Target, beta-microseminoprotein-like isoform X2 from Gigantopelta aegis: MFRILLSLSAFVFTVNGFCFSDMATTEIKSDGTIVTYCKYGEHIMQPGDHIRTDDCIECTCQNAMLSCCGYGIKSGSFAPPPGCVIKADGCKILMVKADDESRDCMTGEKLANVQ

Starting minibinder: NEVEKLRKLKEKMEKGEGKLETLKEFHKRVEKLLKNPKSSKSFQNYLQKAKEQLEILIYYFENNPDNDEENDEKVEFALSVLINALEFIIKELQ

Co-folded model of the target and the binder:
């Protein structure tokens, strides 16, 4: 009964892709040597590198491939409880009181560095 | 039977057989695939990237026919990129 509904919801979340992949880039340097790297925008990644970007994208350069997904605020969508709203602090998700956005919705404690 | 030809190319690349000739055959097949007007924009973009990578490696092997051992790890990684591209292209054509 309710197990079926939970399973369907979990399956739908795993299909929502803020993920993409791309092939690595190969260049020949002026001294004739080959370099291969992954590139996301202006970010250059060596094989084995893992980064998080200011536009809330998380990337790994592995197995001759760039793999990226959204993280934090870009990891998906949320429906906050009544009386709460979602706020972004850079890529970090904050759940704050709708009537007092300086406070954490669950604990009521004032958020650090809110200004 | 285009898919079967691409599978044979993938096998040759994995075995390291006829590196330059294999890359040139792959390049030729990518150029043919790019001329198909029915392929999606994303698949066309992927094919264009594969073509550019192939041109770089073809240029490298044309200029280094007798000596490729000092770049072995980097060359193998670059070839792995193209092997993965072949596998993706094969899947898209099935």
């Amino acid at each position: 009964m309710f197990r079926i509904l939970l399973s369907l919801s979990a399956f739908v979340f795993t299909v929502n892709g803020f993920c993409f992949s791309d092939m690595a880039t190969t260049e020949i340097k002026s001294d004739g040597t080959i370099v291969t790297y992954c590139k996301y925008g202006e970010h250059i990644m060596q094989p084995g590198d893992h980064i998080r970007t200011d536009d809330c994208i998380e990337c790994t350069c592995q197995n001759a491939m760039l793999s990226c997904c959204g993280y934090g605020i870009k990891s998906g969508s949320f429906a906050p409880p009544p009386g709460c709203v979602i706020k972004a602090d850079g890529c970090k998700i904050l759940m704050v009181k709708a009537d007092d956005e300086s406070r954490d919705c669950m604990t009521g404690e004032k958020l650090a560095n809110v200004q | 039977n285009e898919v079967e030809k691409l599978r044979k190319l993938k096998e040759k690349m994995e075995k390291g057989e006829g590196k330059l000739e294999t890359l040139k055959e792959f390049h030729k097949r990518v150029e043919k695939l790019l001329k198909n007007p029915k392929s999606s924009k994303s698949f066309q973009n992927y094919l264009q990237k594969a073509k550019e990578q192939l041109e770089i490696l073809i240029y490298y092997f044309e200029n280094n026919p007798d000596n490729d051992e000092e770049n072995d790890e980097k060359v193998e990684f670059a070839l792995s990129v193209l092997i993965n591209a072949l596998e993706f292209i094969i899947k898209e054509l099935q």

All structures here are models, so every effect on binding is a prediction rather than a measurement.

## Variant 1

Gln53Glu+Tyr59Phe+Val81His lowers predicted affinity relative to the starting design, the first parent. These substitutions add a negative charge and remove a hydroxyl in binder helix 3, and place an imidazole in helix 4. Neither design docks reliably, so contacts cannot explain the difference.

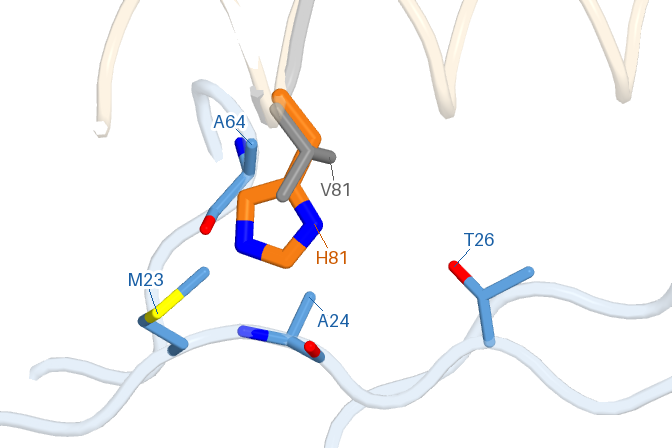
Val81His near target Met23, Ala24, Thr26 and Ala64, with the parent overlaid on the variant's pose, the old side chain gray, the new one orange and target residues blue. Only one of the repeated predictions is pictured each time, with dashes for its possible hydrogen bonds; some don't hold up in repeat predictions, and the text doesn't count them.

## Variant 2

With Tyr60Met+Lys74Ile+Asn84Leu, computed binding goes down. Three side chains with polar groups become hydrophobic, yet the binder still finds no well-defined site.

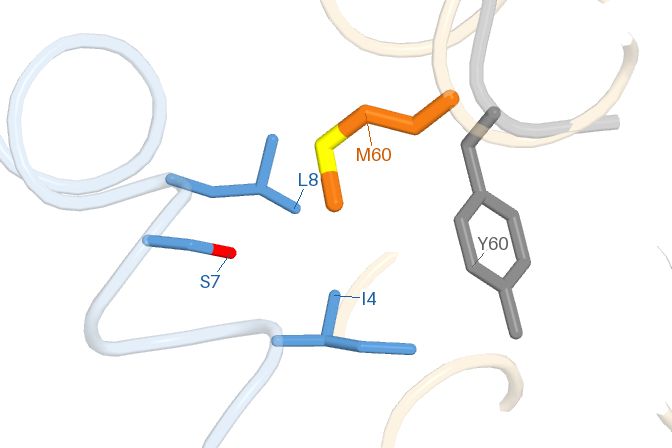
Tyr60Met near target Ile4, Ser7 and Leu8, with the parent overlaid on the variant's pose.

## Variant 3

Lys49Tyr+Ala78Thr reduces predicted binding. Helix 3 loses a positive charge and helix 4 gains a β-branched residue, but the placement stays too uncertain to suggest a cause.

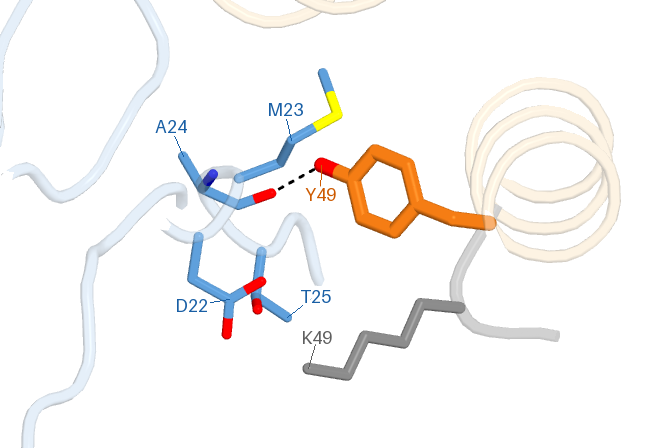
Lys49Tyr near target Asp22, Met23, Ala24 and Thr25.

## Variant 4

For Tyr59Trp+Val81Tyr, predicted affinity is lower. Larger aromatic side chains on helices 3 and 4 yield no dependable interface, and the starting design remains the parent.

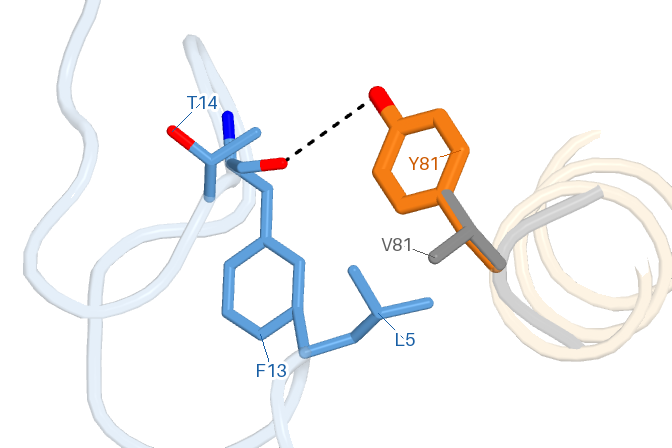
Val81Tyr near target Leu5, Phe13 and Thr14, with the parent overlaid on the variant's pose.

## Variant 5

Gln53Asn+Lys74Asp raises predicted affinity greatly and becomes the parent. The binder now adopts a well-defined position. Asn53, in helix 3, hydrogen-bonds to the backbone of target Ala24 and Thr26 and rests against Thr26. Asp74, in helix 4, contacts target Ile34.

An amide can both donate and accept hydrogen bonds, which suits exposed backbone, and the shorter asparagine may hold it at a better distance than glutamine. The charge reversal at 74 could matter too, and the two effects cannot be separated.

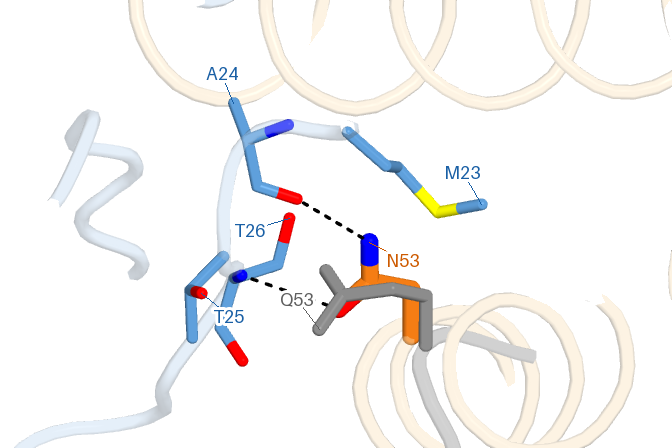
Gln53Asn near target Met23, Ala24, Thr25 and Thr26.

## Variant 6

Computed binding goes down with Tyr46Trp+Ala50Val+Ile56Lys. In helix 3, Val50 keeps alanine's contact with target Met23, but Trp46 only grazes that residue, where tyrosine packed against it. Lys56 retains isoleucine's contacts with target Thr26 and Ile28 and forms a salt bridge to Glu27.

Elsewhere, binder Lys49, Val75 and Val81 lose their packing against target Thr25, Ile34 and Ala24, respectively. The new ion pair apparently cannot offset a looser fit.

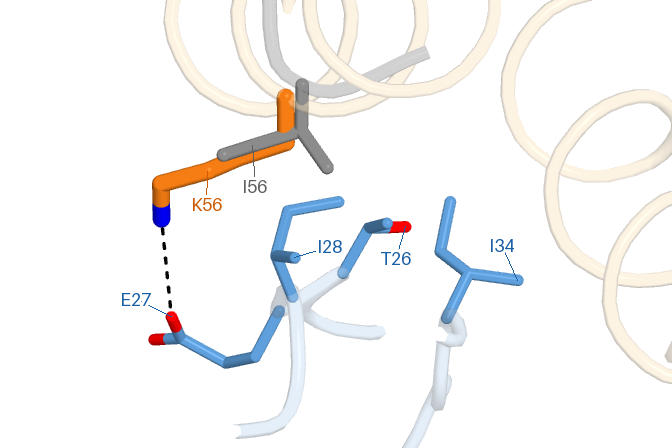
Ile56Lys near target Thr26, Glu27, Ile28 and Ile34.

## Variant 7

Lys49Met+Ala50His+Asn53Asp sharply reduces predicted binding. The docking becomes unreliable. In the parent, Lys49 forms a salt bridge with target Asp22 and a hydrogen bond to the Met23 backbone, and methionine can supply neither. Histidine adds bulk where Ala50 meets target Met23, and aspartate lacks the donor group of Asn53. Any of these could be responsible.

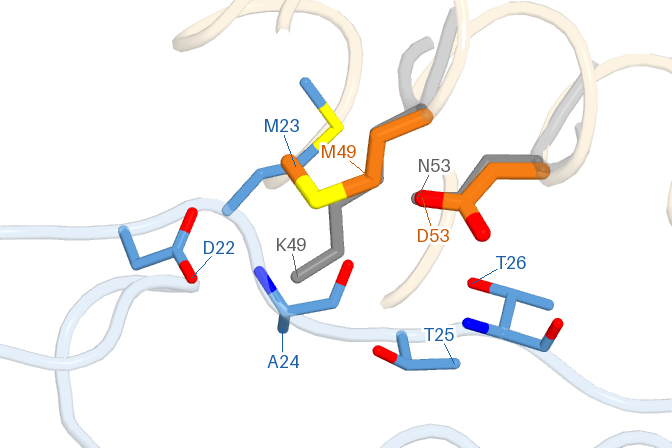
Lys49Met and Asn53Asp near target Asp22 through Thr26, with the variant overlaid on the parent's pose.

## Variant 8

Predicted affinity is much lower for Tyr46Lys+Ile56Phe+Phe77Asn. No convincing complex remains. In the parent, Tyr46 covers target Met23, while Phe77 in helix 4 lies against target Thr36, Pro47 and Ala64. Polar replacements probably suit these largely nonpolar patches poorly, and Phe56 may crowd target Thr26 through Ile28.

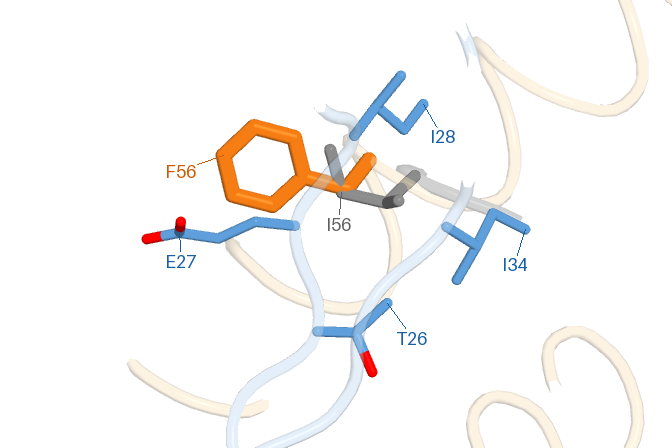
Ile56Phe near target Thr26, Glu27, Ile28 and Ile34.

## Variant 9

With Lys49Phe+Ala78Asn, computed binding falls steeply. The binder loses its defined position. Phenylalanine offers no charge to target Asp22, and asparagine puts a larger, polar group where Ala78 just reaches target Thr26, Ile34 and Thr36.

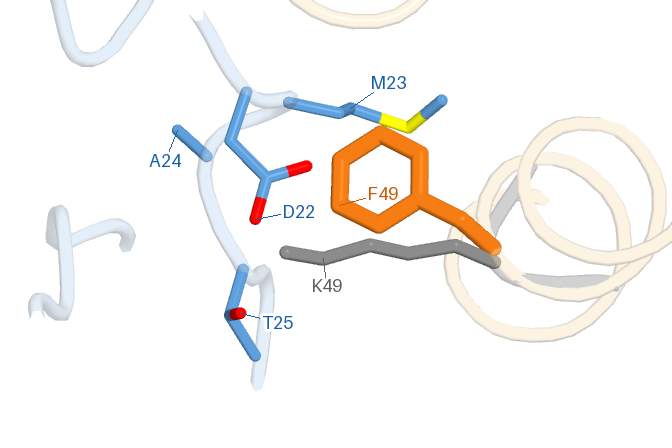
Lys49Phe near target Asp22, Met23, Ala24 and Thr25, with the variant overlaid on the parent's pose.

## Variant 10

Tyr59Phe+Ala85Glu greatly lowers predicted affinity. Parent Tyr59 leans on target Ile28, and Ala85 in helix 4 brushes target Met23, but the variant has no trustworthy placement. Since phenylalanine preserves the ring, the new carboxylate near Met23 is the likelier cause, although the lost hydroxyl cannot be excluded.

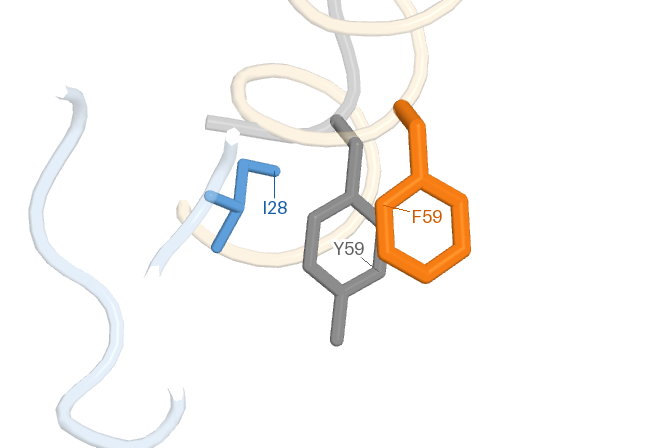
Tyr59Phe near target Ile28.

## Variant 11

Predicted binding is strongly reduced by Tyr46Leu+Lys49Ile+Ala50Leu. All three parent residues contact target Met23. Aliphatic replacements might seem a match for methionine, yet the interface becomes uncertain. The polar bonds of Lys49 are again removed, and Leu50 may be too large for alanine's place.

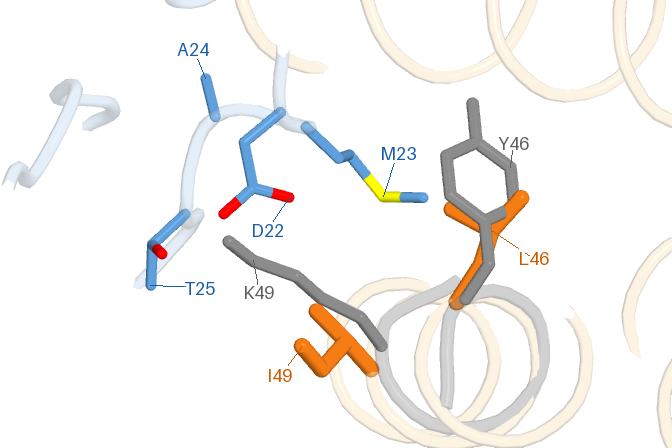
Lys49Ile and Tyr46Leu near target Asp22, Met23, Ala24 and Thr25, with the variant overlaid on the parent's pose.

## Variant 12

Ile56Asp+Asp74Phe+Val81Leu sends computed binding far down. The model no longer settles on a site. Asp56 would bring negative charge close to target Glu27, and Phe74 would put a bulky ring beside target Ile34. Leucine may also overfill the space Val81 occupies against target Met23, Ala24 and Ala64.

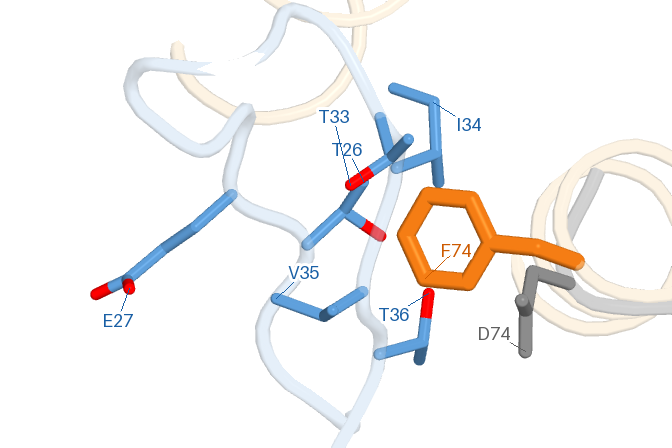
Asp74Phe near target Thr26, Glu27 and Thr33 through Thr36, with the variant overlaid on the parent's pose.

## Variant 13

Predicted affinity is higher with Ile56Ala+Phe77Leu, which becomes the parent. Ala56 touches only target Thr26, giving up isoleucine's contacts with Glu27 and Ile28. Leu77 preserves phenylalanine's packing against target Thr36, Pro47 and Ala64. Binder Ala78 now sits against target Thr26, while Val75 eases away from target Ile34.

Both side chains shrink and stay nonpolar, which may let the helices seat better, though neither substitution can be credited alone.

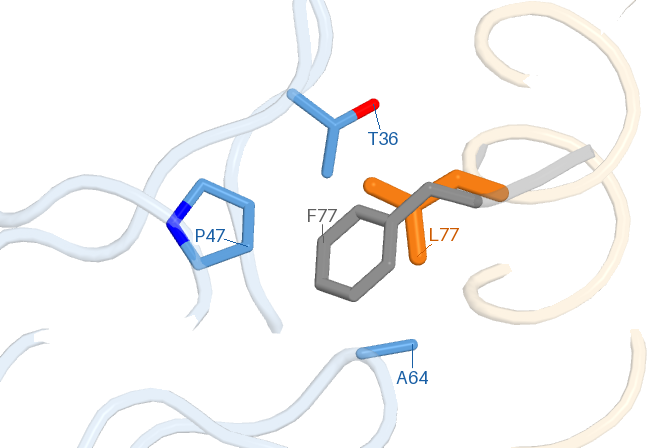
Phe77Leu near target Thr36, Pro47 and Ala64.

## Variant 14

For Asn53Asp+Ala85Arg, predicted binding is greatly reduced. The docking is again doubtful. Aspartate removes the amide that bonds to the target backbone, and arginine introduces bulk and charge where Ala85 now packs against target Met23. Position 85 has appeared in poor variants with either charge, hinting that it needs a small, neutral residue.

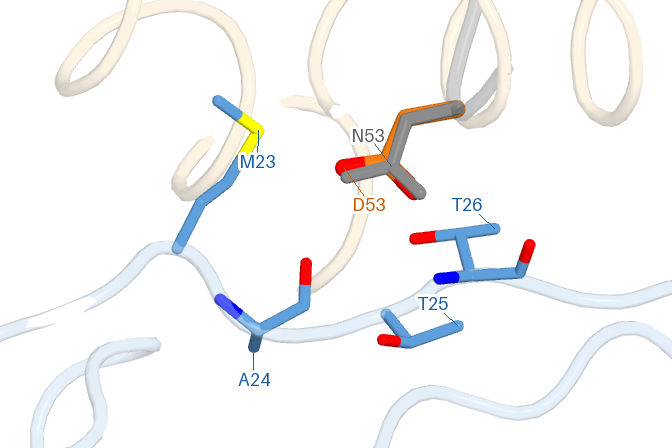
Asn53Asp near target Met23, Ala24, Thr25 and Thr26, with the variant overlaid on the parent's pose.

## Variant 15

Asn53Asp+Val75Ile gives much lower predicted affinity. This time the complex remains interpretable. Asp53 keeps the hydrogen bond to the backbone of target Thr26 and adds contact with Met23, but loses the bond to Ala24. Ile75, in helix 4, only skims target Ile34, as valine did. Binder Ala56 and Leu57 lose their packing against target Thr26 and Ile34, respectively.

A carboxylate can accept a hydrogen bond from a backbone NH but cannot donate one to a carbonyl. That difference plausibly contributes to the weak predictions for all three Asp53 variants, although none isolates it.

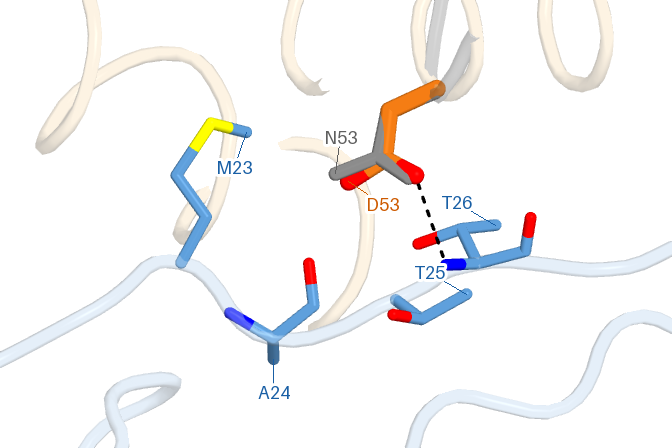
Asn53Asp near target Met23, Ala24, Thr25 and Thr26.

## Variant 16

Computed binding drops markedly with Ala50Arg+Ala78Leu. The parent's two methyl groups fit against target Met23 and Thr26, respectively, whereas the variant cannot be placed with confidence. Larger side chains at such close approaches probably hold the helices off the target.

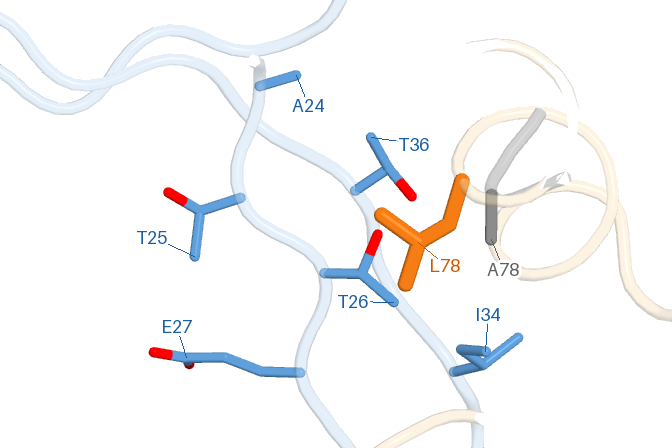
Ala78Leu near target Ala24 through Glu27, Ile34 and Thr36, with the variant overlaid on the parent's pose.

## Variant 17

Asn53Arg+Leu57Phe+Leu77Tyr reduces predicted binding by a wide margin. No reliable interface survives. Arginine is probably too long to reproduce the backbone bonds of Asn53. Phe57 adds bulk where leucine meets target Ile34, and Tyr77 brings a hydroxyl to the patch around target Pro47. Phenylalanine was accommodated at 77, so an aromatic ring alone is an unlikely explanation.

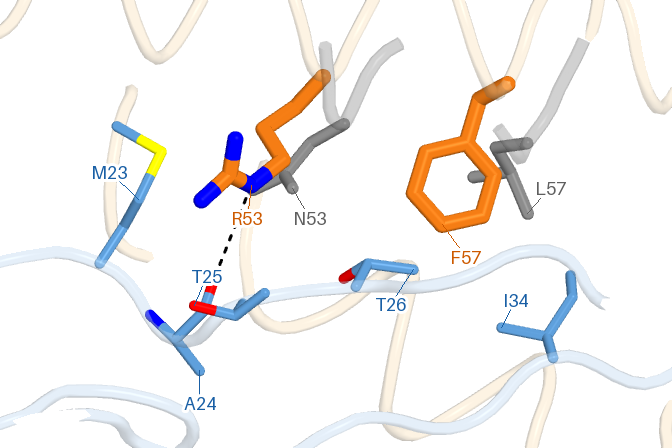
Asn53Arg and Leu57Phe near target Met23 through Thr26 and Ile34.

## Variant 18

With Lys49Arg+Ser80Gln+Leu86Ala, predicted binding is improved, and all three substitutions are kept. Arg49 maintains the salt bridge to target Asp22 and both the packing and the backbone hydrogen bond at Met23, though it loses lysine's contacts with Thr25. Unlike the earlier replacements at 49, it conserves the positive charge.

In helix 4, Gln80 reaches target Asn63 and Ala64, where serine scarcely met Ala64. Position 86 makes no persistent target contact before or after. Binder Ala78 gains packing against target Ile34, and Asn84 gains a hydrogen bond to the backbone of target Ala64. A firmer hold on this loop may explain the gain, but no substitution is isolated.

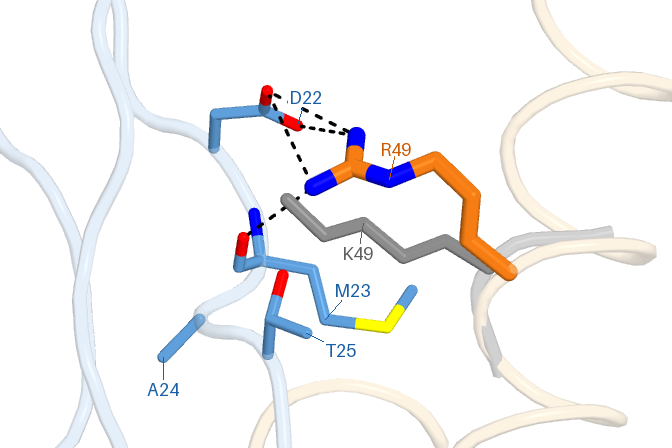
Lys49Arg near target Asp22, Met23, Ala24 and Thr25.

## The resulting design

Variant 18 is the best overall, with a confidently modeled interface and far higher predicted affinity than the start. It carries Lys49Arg+Gln53Asn+Ile56Ala+Lys74Asp+Phe77Leu+Ser80Gln+Leu86Ala.

Final sequence: NEVEKLRKLKEKMEKGEGKLETLKEFHKRVEKLLKNPKSSKSFQNYLQRAKENLEALIYYFENNPDNDEENDEDVELALQVLINAAEFIIKELQ

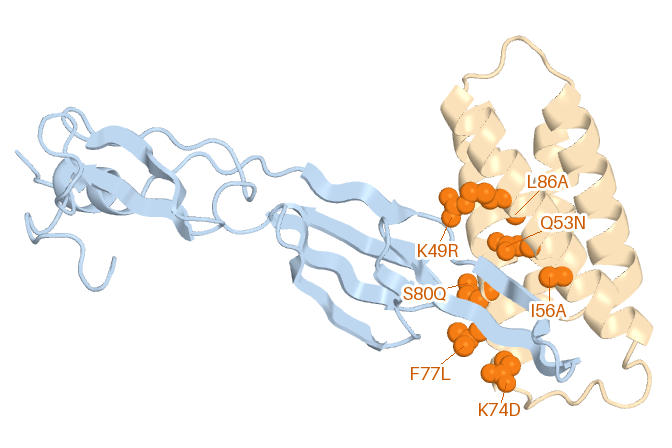
The final complex, with the target pale blue, the binder pale orange and side chains that differ from the start as orange spheres.

## What the predictions favor

The predictions favor two helices that combine polar anchors with compact packing. Binder position 49 calls for a positive side chain to pair with target Asp22 and bond to the Met23 backbone. Position 53 calls for a short amide facing the backbone of target Ala24 and Thr26. Gln80 and Asn84 engage the target's Asn63–Ala64 loop.

Around these anchors, binder Tyr46, Ala50 and Val81 cover target Met23. Leu57, Tyr59, Tyr60 and Asp74 meet target Ile28 or Ile34, and nonpolar Leu77 fits against target Thr36 and Pro47. Alanine is favored at binder positions 50, 56 and 78, where the helices appear to approach the target closely.

Because the substitutions came in groups, the cautions are inferences: avoid an uncharged residue at 49, a charge at 53 or 85, polar groups at 77, and added bulk at 50, 56 or 78.